The site on this DUF3221 domain-containing protein from Brevibacillus posed a problem of mixed chemistry. Its strands presented aromatic and aliphatic side chains, while the neighbouring loops were rich in lysine, aspartate and glutamate. A small helical binder had to cover the nonpolar surface without stripping water from charged groups and leaving them unpaired. No binding was measured: every structure was computed, and every outcome was inferred from those models.

Target sequence: MTASLPPITSATKIVVKDSTDALEMLGTSGEVTEVTTTADGHTQLTIKGEKLSDQSVEHITLTLTDDTPIIGTKDNQPIQVDDLEKGAKVFGFYGPKMTRSLPPIAEAVKIVVEKE

Starting binder, 75 residues: MSEKLSERQIRTYMEIMLSFAEGNKNAEFVRKVFRIARERIRKSVDPKNEKAQRLIEKFERTADEIIEKIEKRSS

This is the structural model for those sequences.
């Protein structure tokens, strides 16, 4: 009984929180081709460019949340979501969970903005 | 179009990119990130800036070590 303390019954939540999701991070490096806002007020960035692994995609829409880090490479000041524009060069990082749409939609883990 | 980066900006960018890789099992992912970052920094640095060149050398050595660790772990 106690030897099965972490059984995989309805407990998939136990693994997700602290485990290795960061080890399967995916990414796309490219240009922002569209910036939209959902009805809930979340920004979506569509990025087209180079996939950073076999499981990554060249064209993706990333949904940003209030907790998504947006890091600028040139200044140490916070990048506001409203400062993200078409044509910006970015790295978009996301997990493997994405929709089957064209382009796929995933939640952003982190955005790095290469300000020129 | 690209502007020169200051030494502090170069350090910040390198630290961001290196920290990205430290938990990643995918050598291809990490190699592509480092390649893009390296190309960007080299275009944004004056070749005669010796302090910046030393930072770039540290970045390149650290990047190679990280990639080697990931590749050994993955093979």
């Amino acid at each position: 009984m106690t030897a099965s303390l972490p059984p995989i019954t309805s407990a998939t939540k136990i693994v997700v929180k602290d485990s290795t999701d960061a080890l399967e991070m995916l990414g796309t490096s490219g240009e922002v081709t569209e910036v939209t806002t959902t009805a809930d007020g979340h920004t979506q960035l569509t990025i087209k460019g180079e996939k950073l692994s076999d499981q990554s995609v060249e064209h993706i829409t990333l949904t940003l949340t209030d907790d998504t880090p947006i890091i600028g490479t040139k200044d140490n000041q916070p990048i506001q979501v409203d400062d993200l524009e078409k044509g910006a060069k970015v790295f978009g990082f996301y997990g493997p969970k994405m929709t089957r749409s064209l382009p796929p939609i995933a939640e952003a883990v982190k955005i790095v903005v290469e300000k020129e | 179009m690209s502007e020169k980066l200051s030494e502090r900006q170069i350090r910040t960018y390198m630290e961001i990119m290196l920290s990205f890789a430290e938990g990643n099992k995918n050598a291809e992912f990490v190699r592509k990130v480092f390649r893009i970052a390296r190309e960007r920094i080299r275009k944004s640095v004056d070749p005669k800036n010796e302090k910046a060149q030393r930072l770039i050398e540290k970045f390149e050595r650290t990047a190679d070590e990280i990639i080697e660790k990931i590749e050994k772990r993955s093979s």

The binder met the site with two helices. From the first, Q9, T12, Y13 and I16 lay along the target's stretch from I71 to N76, while M17 and F20 reached the target's F91 and F93, respectively. From the second, F29 and I36 covered nonpolar target residues, and R35 and R40 formed salt bridges with the target's E50 and E114. Every edit was made in the binder and judged against the working design, the best one up to that point.

## Trial 1: L5M, Q9E, K25T, K32R

Together, L5M, Q9E, K25T and K32R strengthened the modelled interaction. On helix 2, R32 kept the lysine's hydrogen bond to the backbone of target K51 and its contact with L52, then added packing on S53 and a salt bridge with D54. Arginine's broad guanidinium group suits such a mix of backbone and carboxylate partners. Binder E9 still lay against target K74 but lost the glutamine's backbone hydrogen bond, and binder M5 and T25 made no lasting contact. R32 was the likeliest contributor, although it was not isolated. All four edits entered the working design.

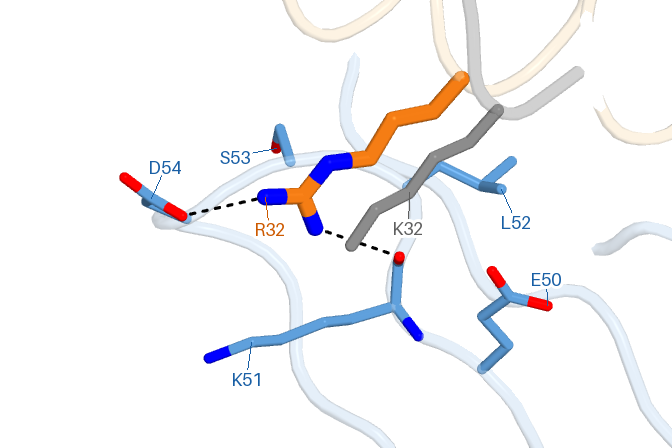
K32R beside target E50, K51, L52, S53 and D54, with the old side chain gray, the new one orange and the target's residues blue. In every panel, a dashed line is a polar contact in that particular model; the text goes by what most predictions agree on, which may be fewer bonds.

## Trial 2: R8A

R8A left predicted binding essentially unchanged. Neither arginine nor alanine at this helix 1 position engaged the target consistently, which suggested that the long cationic side chain was dispensable. The edit was not kept.

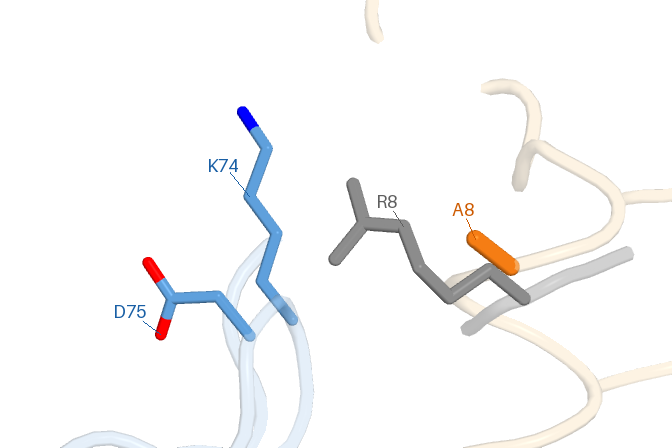
R8A, with target K74 and D75.

## Trial 3: Y13K

The predicted effect of Y13K was negative. The tyrosine, on helix 1, had rested against target T73 and E114 and hydrogen-bonded to the latter. Lysine could in principle pair with that glutamate, yet the variant could not be placed reliably on the target. A flexible charged chain was probably a poor substitute for a rigid ring that offered both surface and a hydroxyl. Y13 stayed.

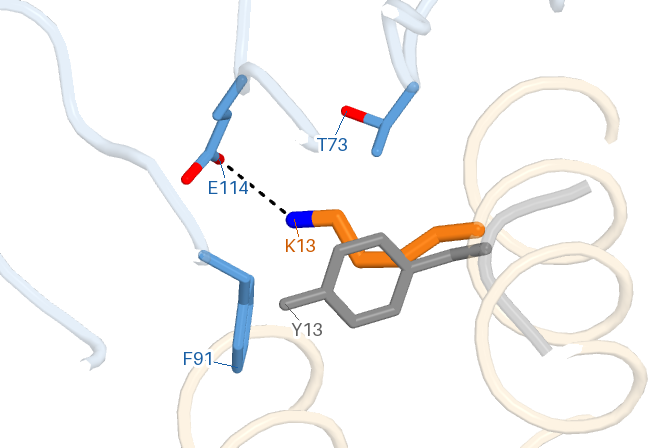
Y13K among target T73, F91 and E114.

## Trial 4: Y13V, G23I, N26Y, I36S

With Y13V, G23I, N26Y and I36S, predicted binding was much weaker, and no dependable complex emerged. Valine removed the ring and hydroxyl that had served target T73 and E114, while serine withdrew the nonpolar bulk covering target F91. The other edits enlarged binder G23 and N26, which had only grazed the target. Any of these could have contributed, and the set was discarded.

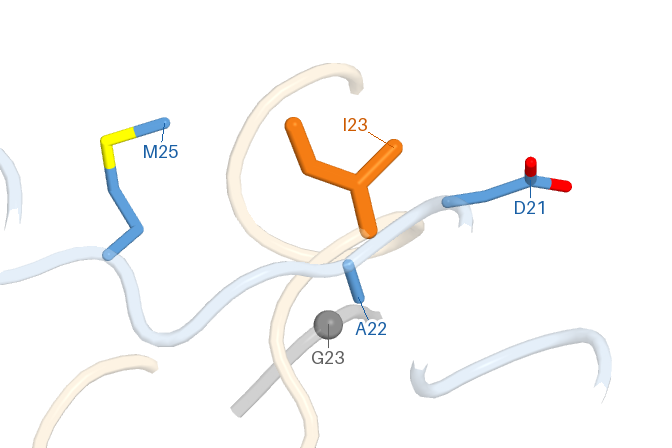
G23I near target D21, A22 and M25.

## Trial 5: E9M, T12I, I16L, N24A

The variant carrying E9M, T12I, I16L and N24A underperformed badly in silico, with its binding geometry unresolved. Binder E9 had touched target K74, T12 had touched D75 and N76, and I16 had touched N76 and V112; binder N24 merely brushed target M25. Presenting methionine and isoleucine to such a polar stretch may have cost hydration without repayment, though the individual effects could not be separated. None was retained.

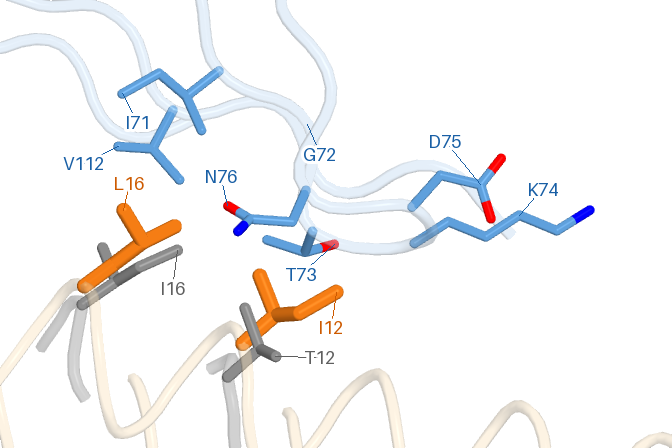
T12I and I16L along target I71 to N76, with V112.

## Trial 6: E9L

On its own, E9L weakened the modelled interaction, and the binder's position became uncertain. The glutamate had lain against target K74 on helix 1's side of the site. Leucine could cover a lysine's methylene groups but offered nothing to its charge, so a polar residue seemed the better neighbour. The working design kept E9.

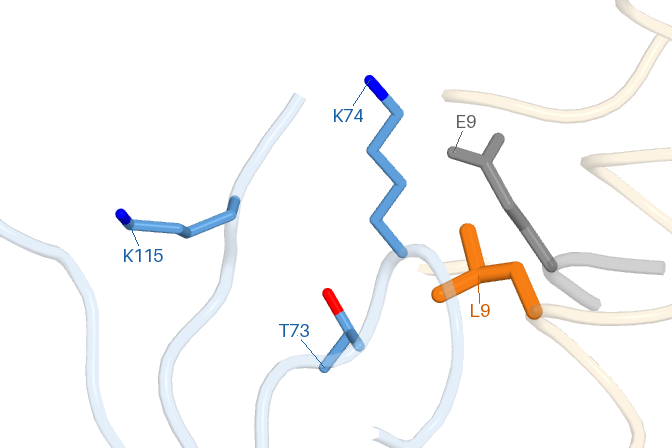
E9L beside target T73, K74 and K115.

## Trial 7: R32W

R32W was expected to reduce affinity sharply. The arginine had combined a hydrogen bond to the backbone of target K51, packing on L52 and S53, and a salt bridge with D54. Tryptophan is bulky, rigid and uncharged, and probably could not reproduce that arrangement along the loop. The models found no convincing placement for the variant, and R32 remained.

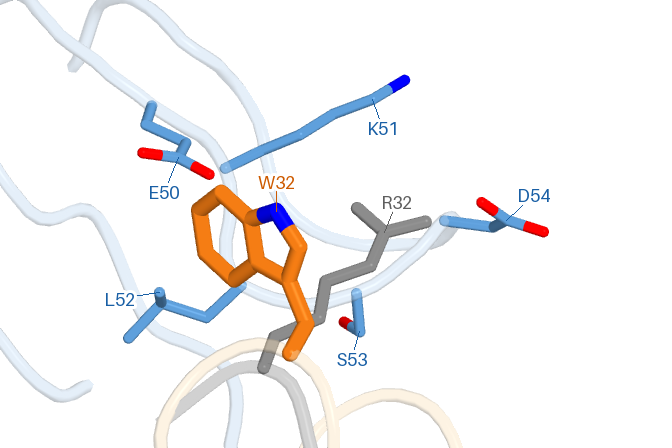
R32W laid onto the earlier design's pose, with target E50 to D54.

## Trial 8: N24H, E28R

Pairing N24H with E28R gave weaker predicted binding. Binder E28, on helix 2, had sat close to the like charge of target D54, so reversing it looked favourable on paper, and binder N24 had made only glancing contact with target M25. Yet the complex was no longer well defined. The earlier contacts did not explain the loss, and both edits were dropped.

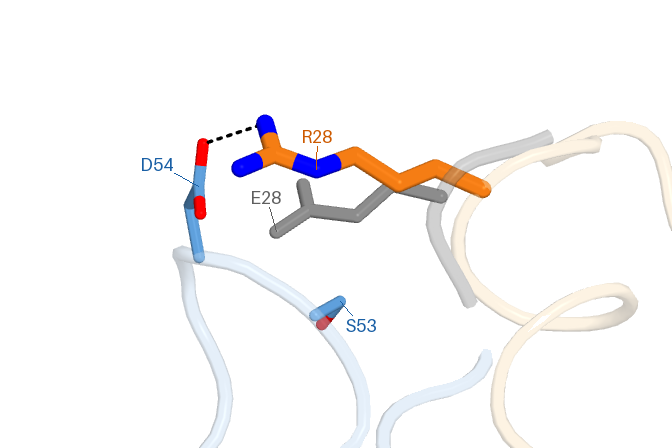
E28R next to target S53 and D54.

## Trial 9: F20M, N26K, E28A, I36Y

The combination of F20M, N26K, E28A and I36Y underperformed in silico and gave no trustworthy arrangement. Methionine replaced the ring that had met target F93, K110 and V112, and tyrosine put a larger, partly polar group where isoleucine had met target F91. These changes plausibly disturbed the nonpolar fit, but the altered charges at binder positions 26 and 28 could not be excluded. The working design stood.

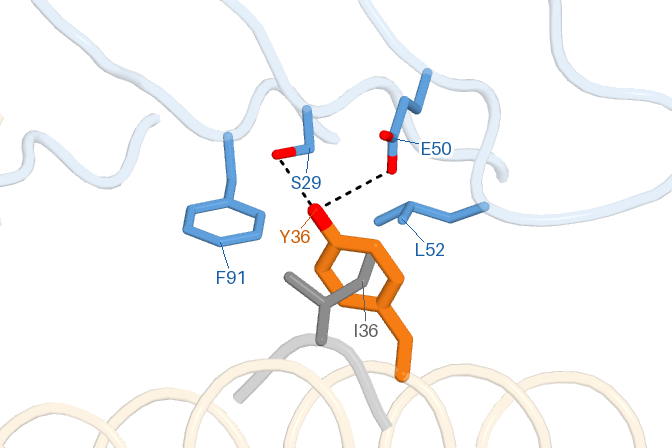
I36Y, with target S29, E50, L52 and F91.

## Trial 10: F20W

Predicted binding weakened with F20W. Phenylalanine on helix 1 had fitted against target F93, K110 and V112, whereas the tryptophan variant had no clear bound position. Aromatic character alone was evidently insufficient, and the wider indole may have been the wrong shape for this surface. F20 was kept.

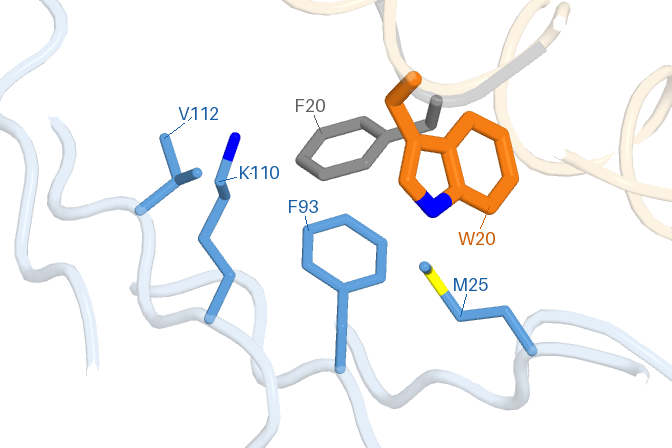
F20W laid onto the earlier design's pose, with target M25, F93, K110 and V112.

## Trial 11: E9W, T12Q, Y13I, V33M

E9W, T12Q, Y13I and V33M had a negative predicted effect and left the docking ambiguous. The first three remade the face of helix 1 that had met target T73 to N76, removing the hydrogen bond to target E114 as well. V33M lengthened a side chain resting on target L52. The result agreed with the earlier single edits at binder positions 9 and 13, without identifying a cause. Nothing was carried forward.

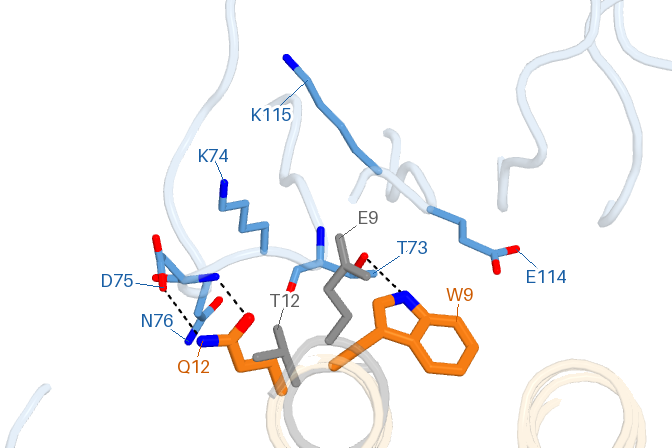
T12Q and E9W, with target T73 to N76, E114 and K115.

## Trial 12: F34M

F34M made no appreciable difference in silico. This helix 2 position had no persistent contact with the target before or after, so exchanging one nonpolar side chain for another offered the interface little. The working design retained F34.

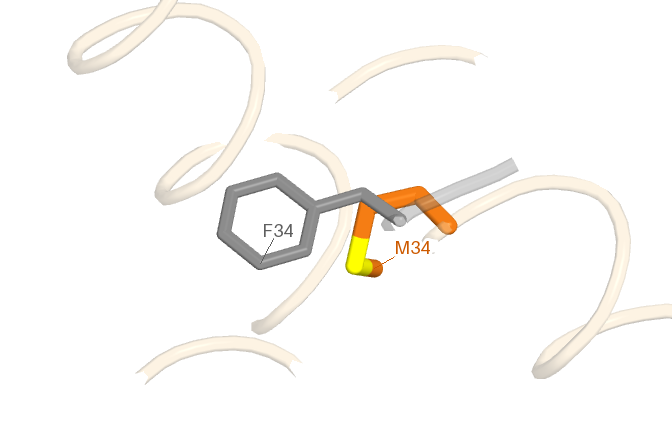
F34M, with no target residue close enough to be drawn.

## Trial 13: Y13Q, F20Y, I36M, R40I

The modelled interaction became far weaker with Y13Q, F20Y, I36M and R40I, and no reliable pose was found. Both binder partners of target E114 were replaced, Y13 with its hydrogen bond and R40 with its salt bridge. The side chains covering target F93 and F91 changed too, one gaining a hydroxyl and the other losing its branch. With so much disturbed, no single edit could be blamed. All were rejected.

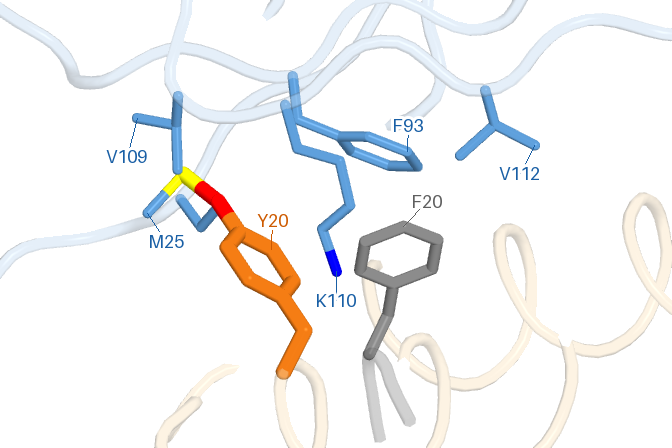
F20Y among target M25, F93, V109, K110 and V112.

## Trial 14: M17F, E39R, R42K

M17F, E39R and R42K were together expected to reduce affinity. Binder M17 had lain on target F91, where another ring might have been welcome, and binder E39 and R42 on helix 2 had no regular target partners. The variant's placement was too uncertain to interpret, and the old contacts offered no explanation. The set was not adopted.

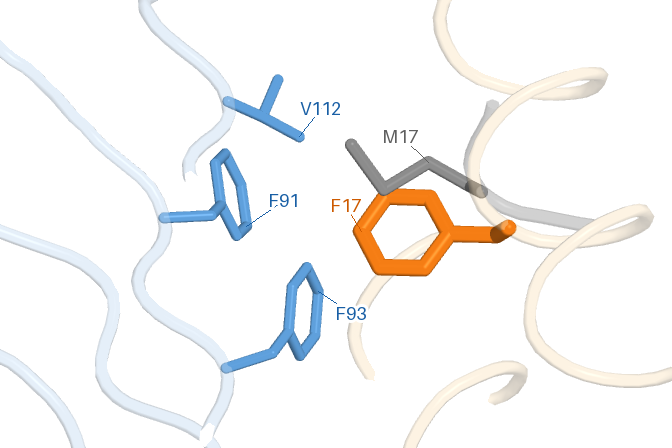
M17F facing target F91, F93 and V112.

## Trial 15: M1S, N24Q

Predicted binding stayed about level after M1S and N24Q. The binder's first residue remained unengaged, and Q24, in the loop between the helices, only skimmed target M25, as the asparagine had. Small gains in packing by binder I16 and F29 came with the loss of binder F20's contacts to target K110 and V112. The working design was unchanged.

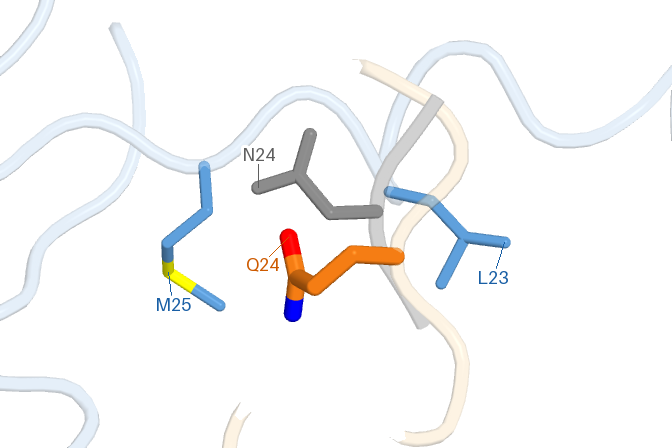
N24Q near target L23 and M25.

## Trial 16: T12S, I16V, M17F

The variant with T12S, I16V and M17F outperformed the working design in silico. Where threonine had only packed, binder S12 hydrogen-bonded to the backbone of target T73, D75 and N76. V16 preserved the contacts with target N76 and V112, and F17 covered V112 as well as F91. Trimming two side chains may have let helix 1 settle closer and made room for the ring, which had appeared in an unfavourable combination in trial 14. Credit belonged to the group, and all three edits were kept.

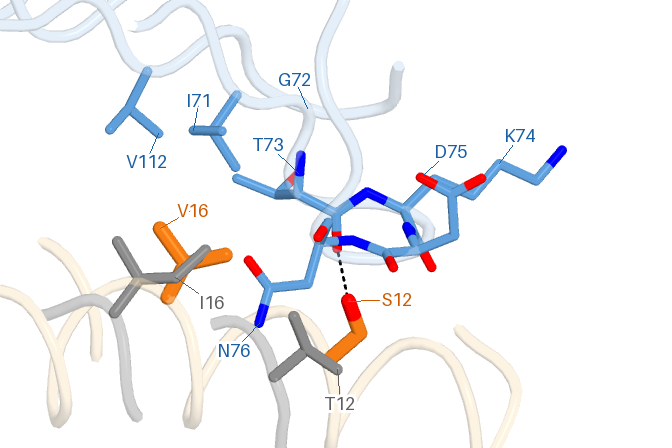
I16V and T12S along target I71 to N76, with V112.

## Trial 17: E39R, K43E

E39R with K43E was expected to enhance affinity greatly. Binder R39 formed a salt bridge with target E50, where the glutamate had no steady partner, while position 43 stayed out of contact. Binder I36 also gained packing on target L52, and Y13 and R40 packed on target E114. The new ion pair was a plausible cause, and E43, one helical turn away, might have steadied the arginine. Since E39R had also been part of trial 14, its value probably depended on context. Both edits joined the working design.

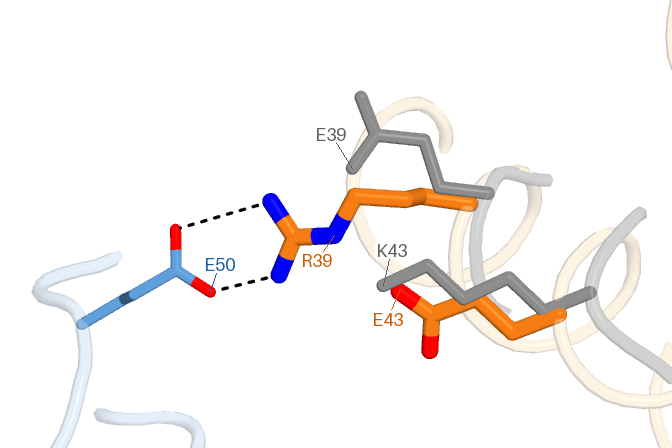
E39R and K43E, with target E50.

## Trial 18: R39H

R39H weakened predicted binding. Histidine, shorter and mostly neutral, lost the salt bridge with target E50 and found no replacement. A new salt bridge between binder E9 and target K74 did not make up the difference. This single edit supported the inference that position 39 needed arginine's reach and charge, and R39 stayed.

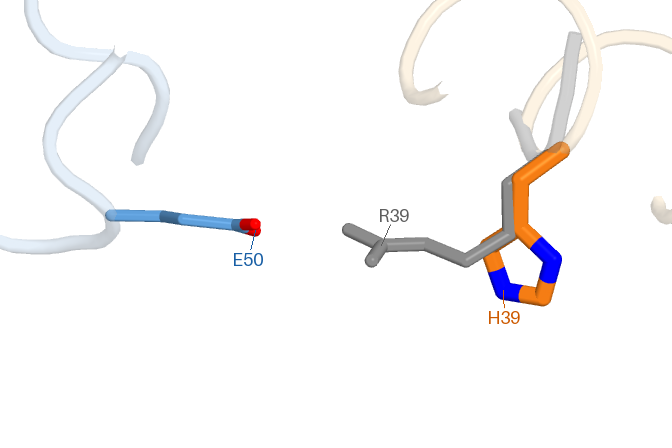
R39H, with target E50.

## Trial 19: N24Q

Made alone, N24Q had a positive predicted effect. The glutamine, one methylene longer, now packed against target M25, which the asparagine had hardly reached. The same edit had brought no gain alongside M1S in trial 15, so the intervening changes may have positioned the loop to use the extra length. It was kept.

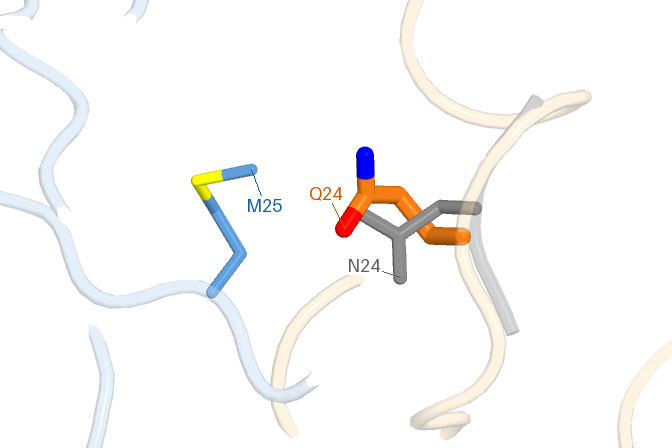
N24Q beside target M25.

## What the site favoured

The design from trial 19 was the best overall, with a confidently modelled interface and much stronger predicted binding than the start. It carried L5M, Q9E, T12S, I16V, M17F, N24Q, K25T, K32R, E39R and K43E.

Final binder: MSEKMSEREIRSYMEVFLSFAEGQTNAEFVRRVFRIARRRIRESVDPKNEKAQRLIEKFERTADEIIEKIEKRSS

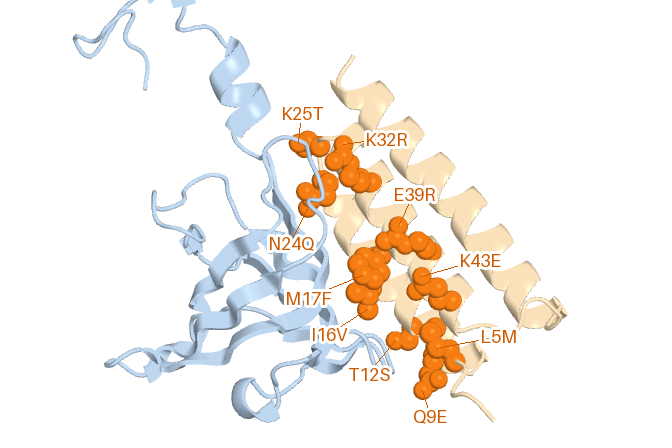
The final complex, with the target pale blue, the binder pale orange and the side chains that differ from the start as orange spheres.

The predictions favoured a closely fitted nonpolar centre. Binder V16, F17 and F20 covered target V112, F91 and F93, while binder F29, V33 and I36 gathered around target L52, with F29 also reaching F93 and I36 reaching F91. At the edge, binder Q24 packed on target M25.

Around that centre, the models preferred specific polar partners. On helix 1, these were a glutamate at position 9 beside target K74, a small hydroxyl at 12 for the target's backbone at T73, D75 and N76, and tyrosine at 13 for target T73 and E114. On helix 2, arginines at 32, 39 and 40 paired with target D54, E50 and E114, respectively.

The clearest things to avoid, judging by single edits, were leucine at binder position 9, lysine at 13, tryptophan at 20 or 32, and histidine at 39. Edits at the unengaged positions 8 and 34 gained nothing. Overall, the predictions rewarded side chains sized to the nonpolar surface and long, positively charged ones that could reach the carboxylates around it.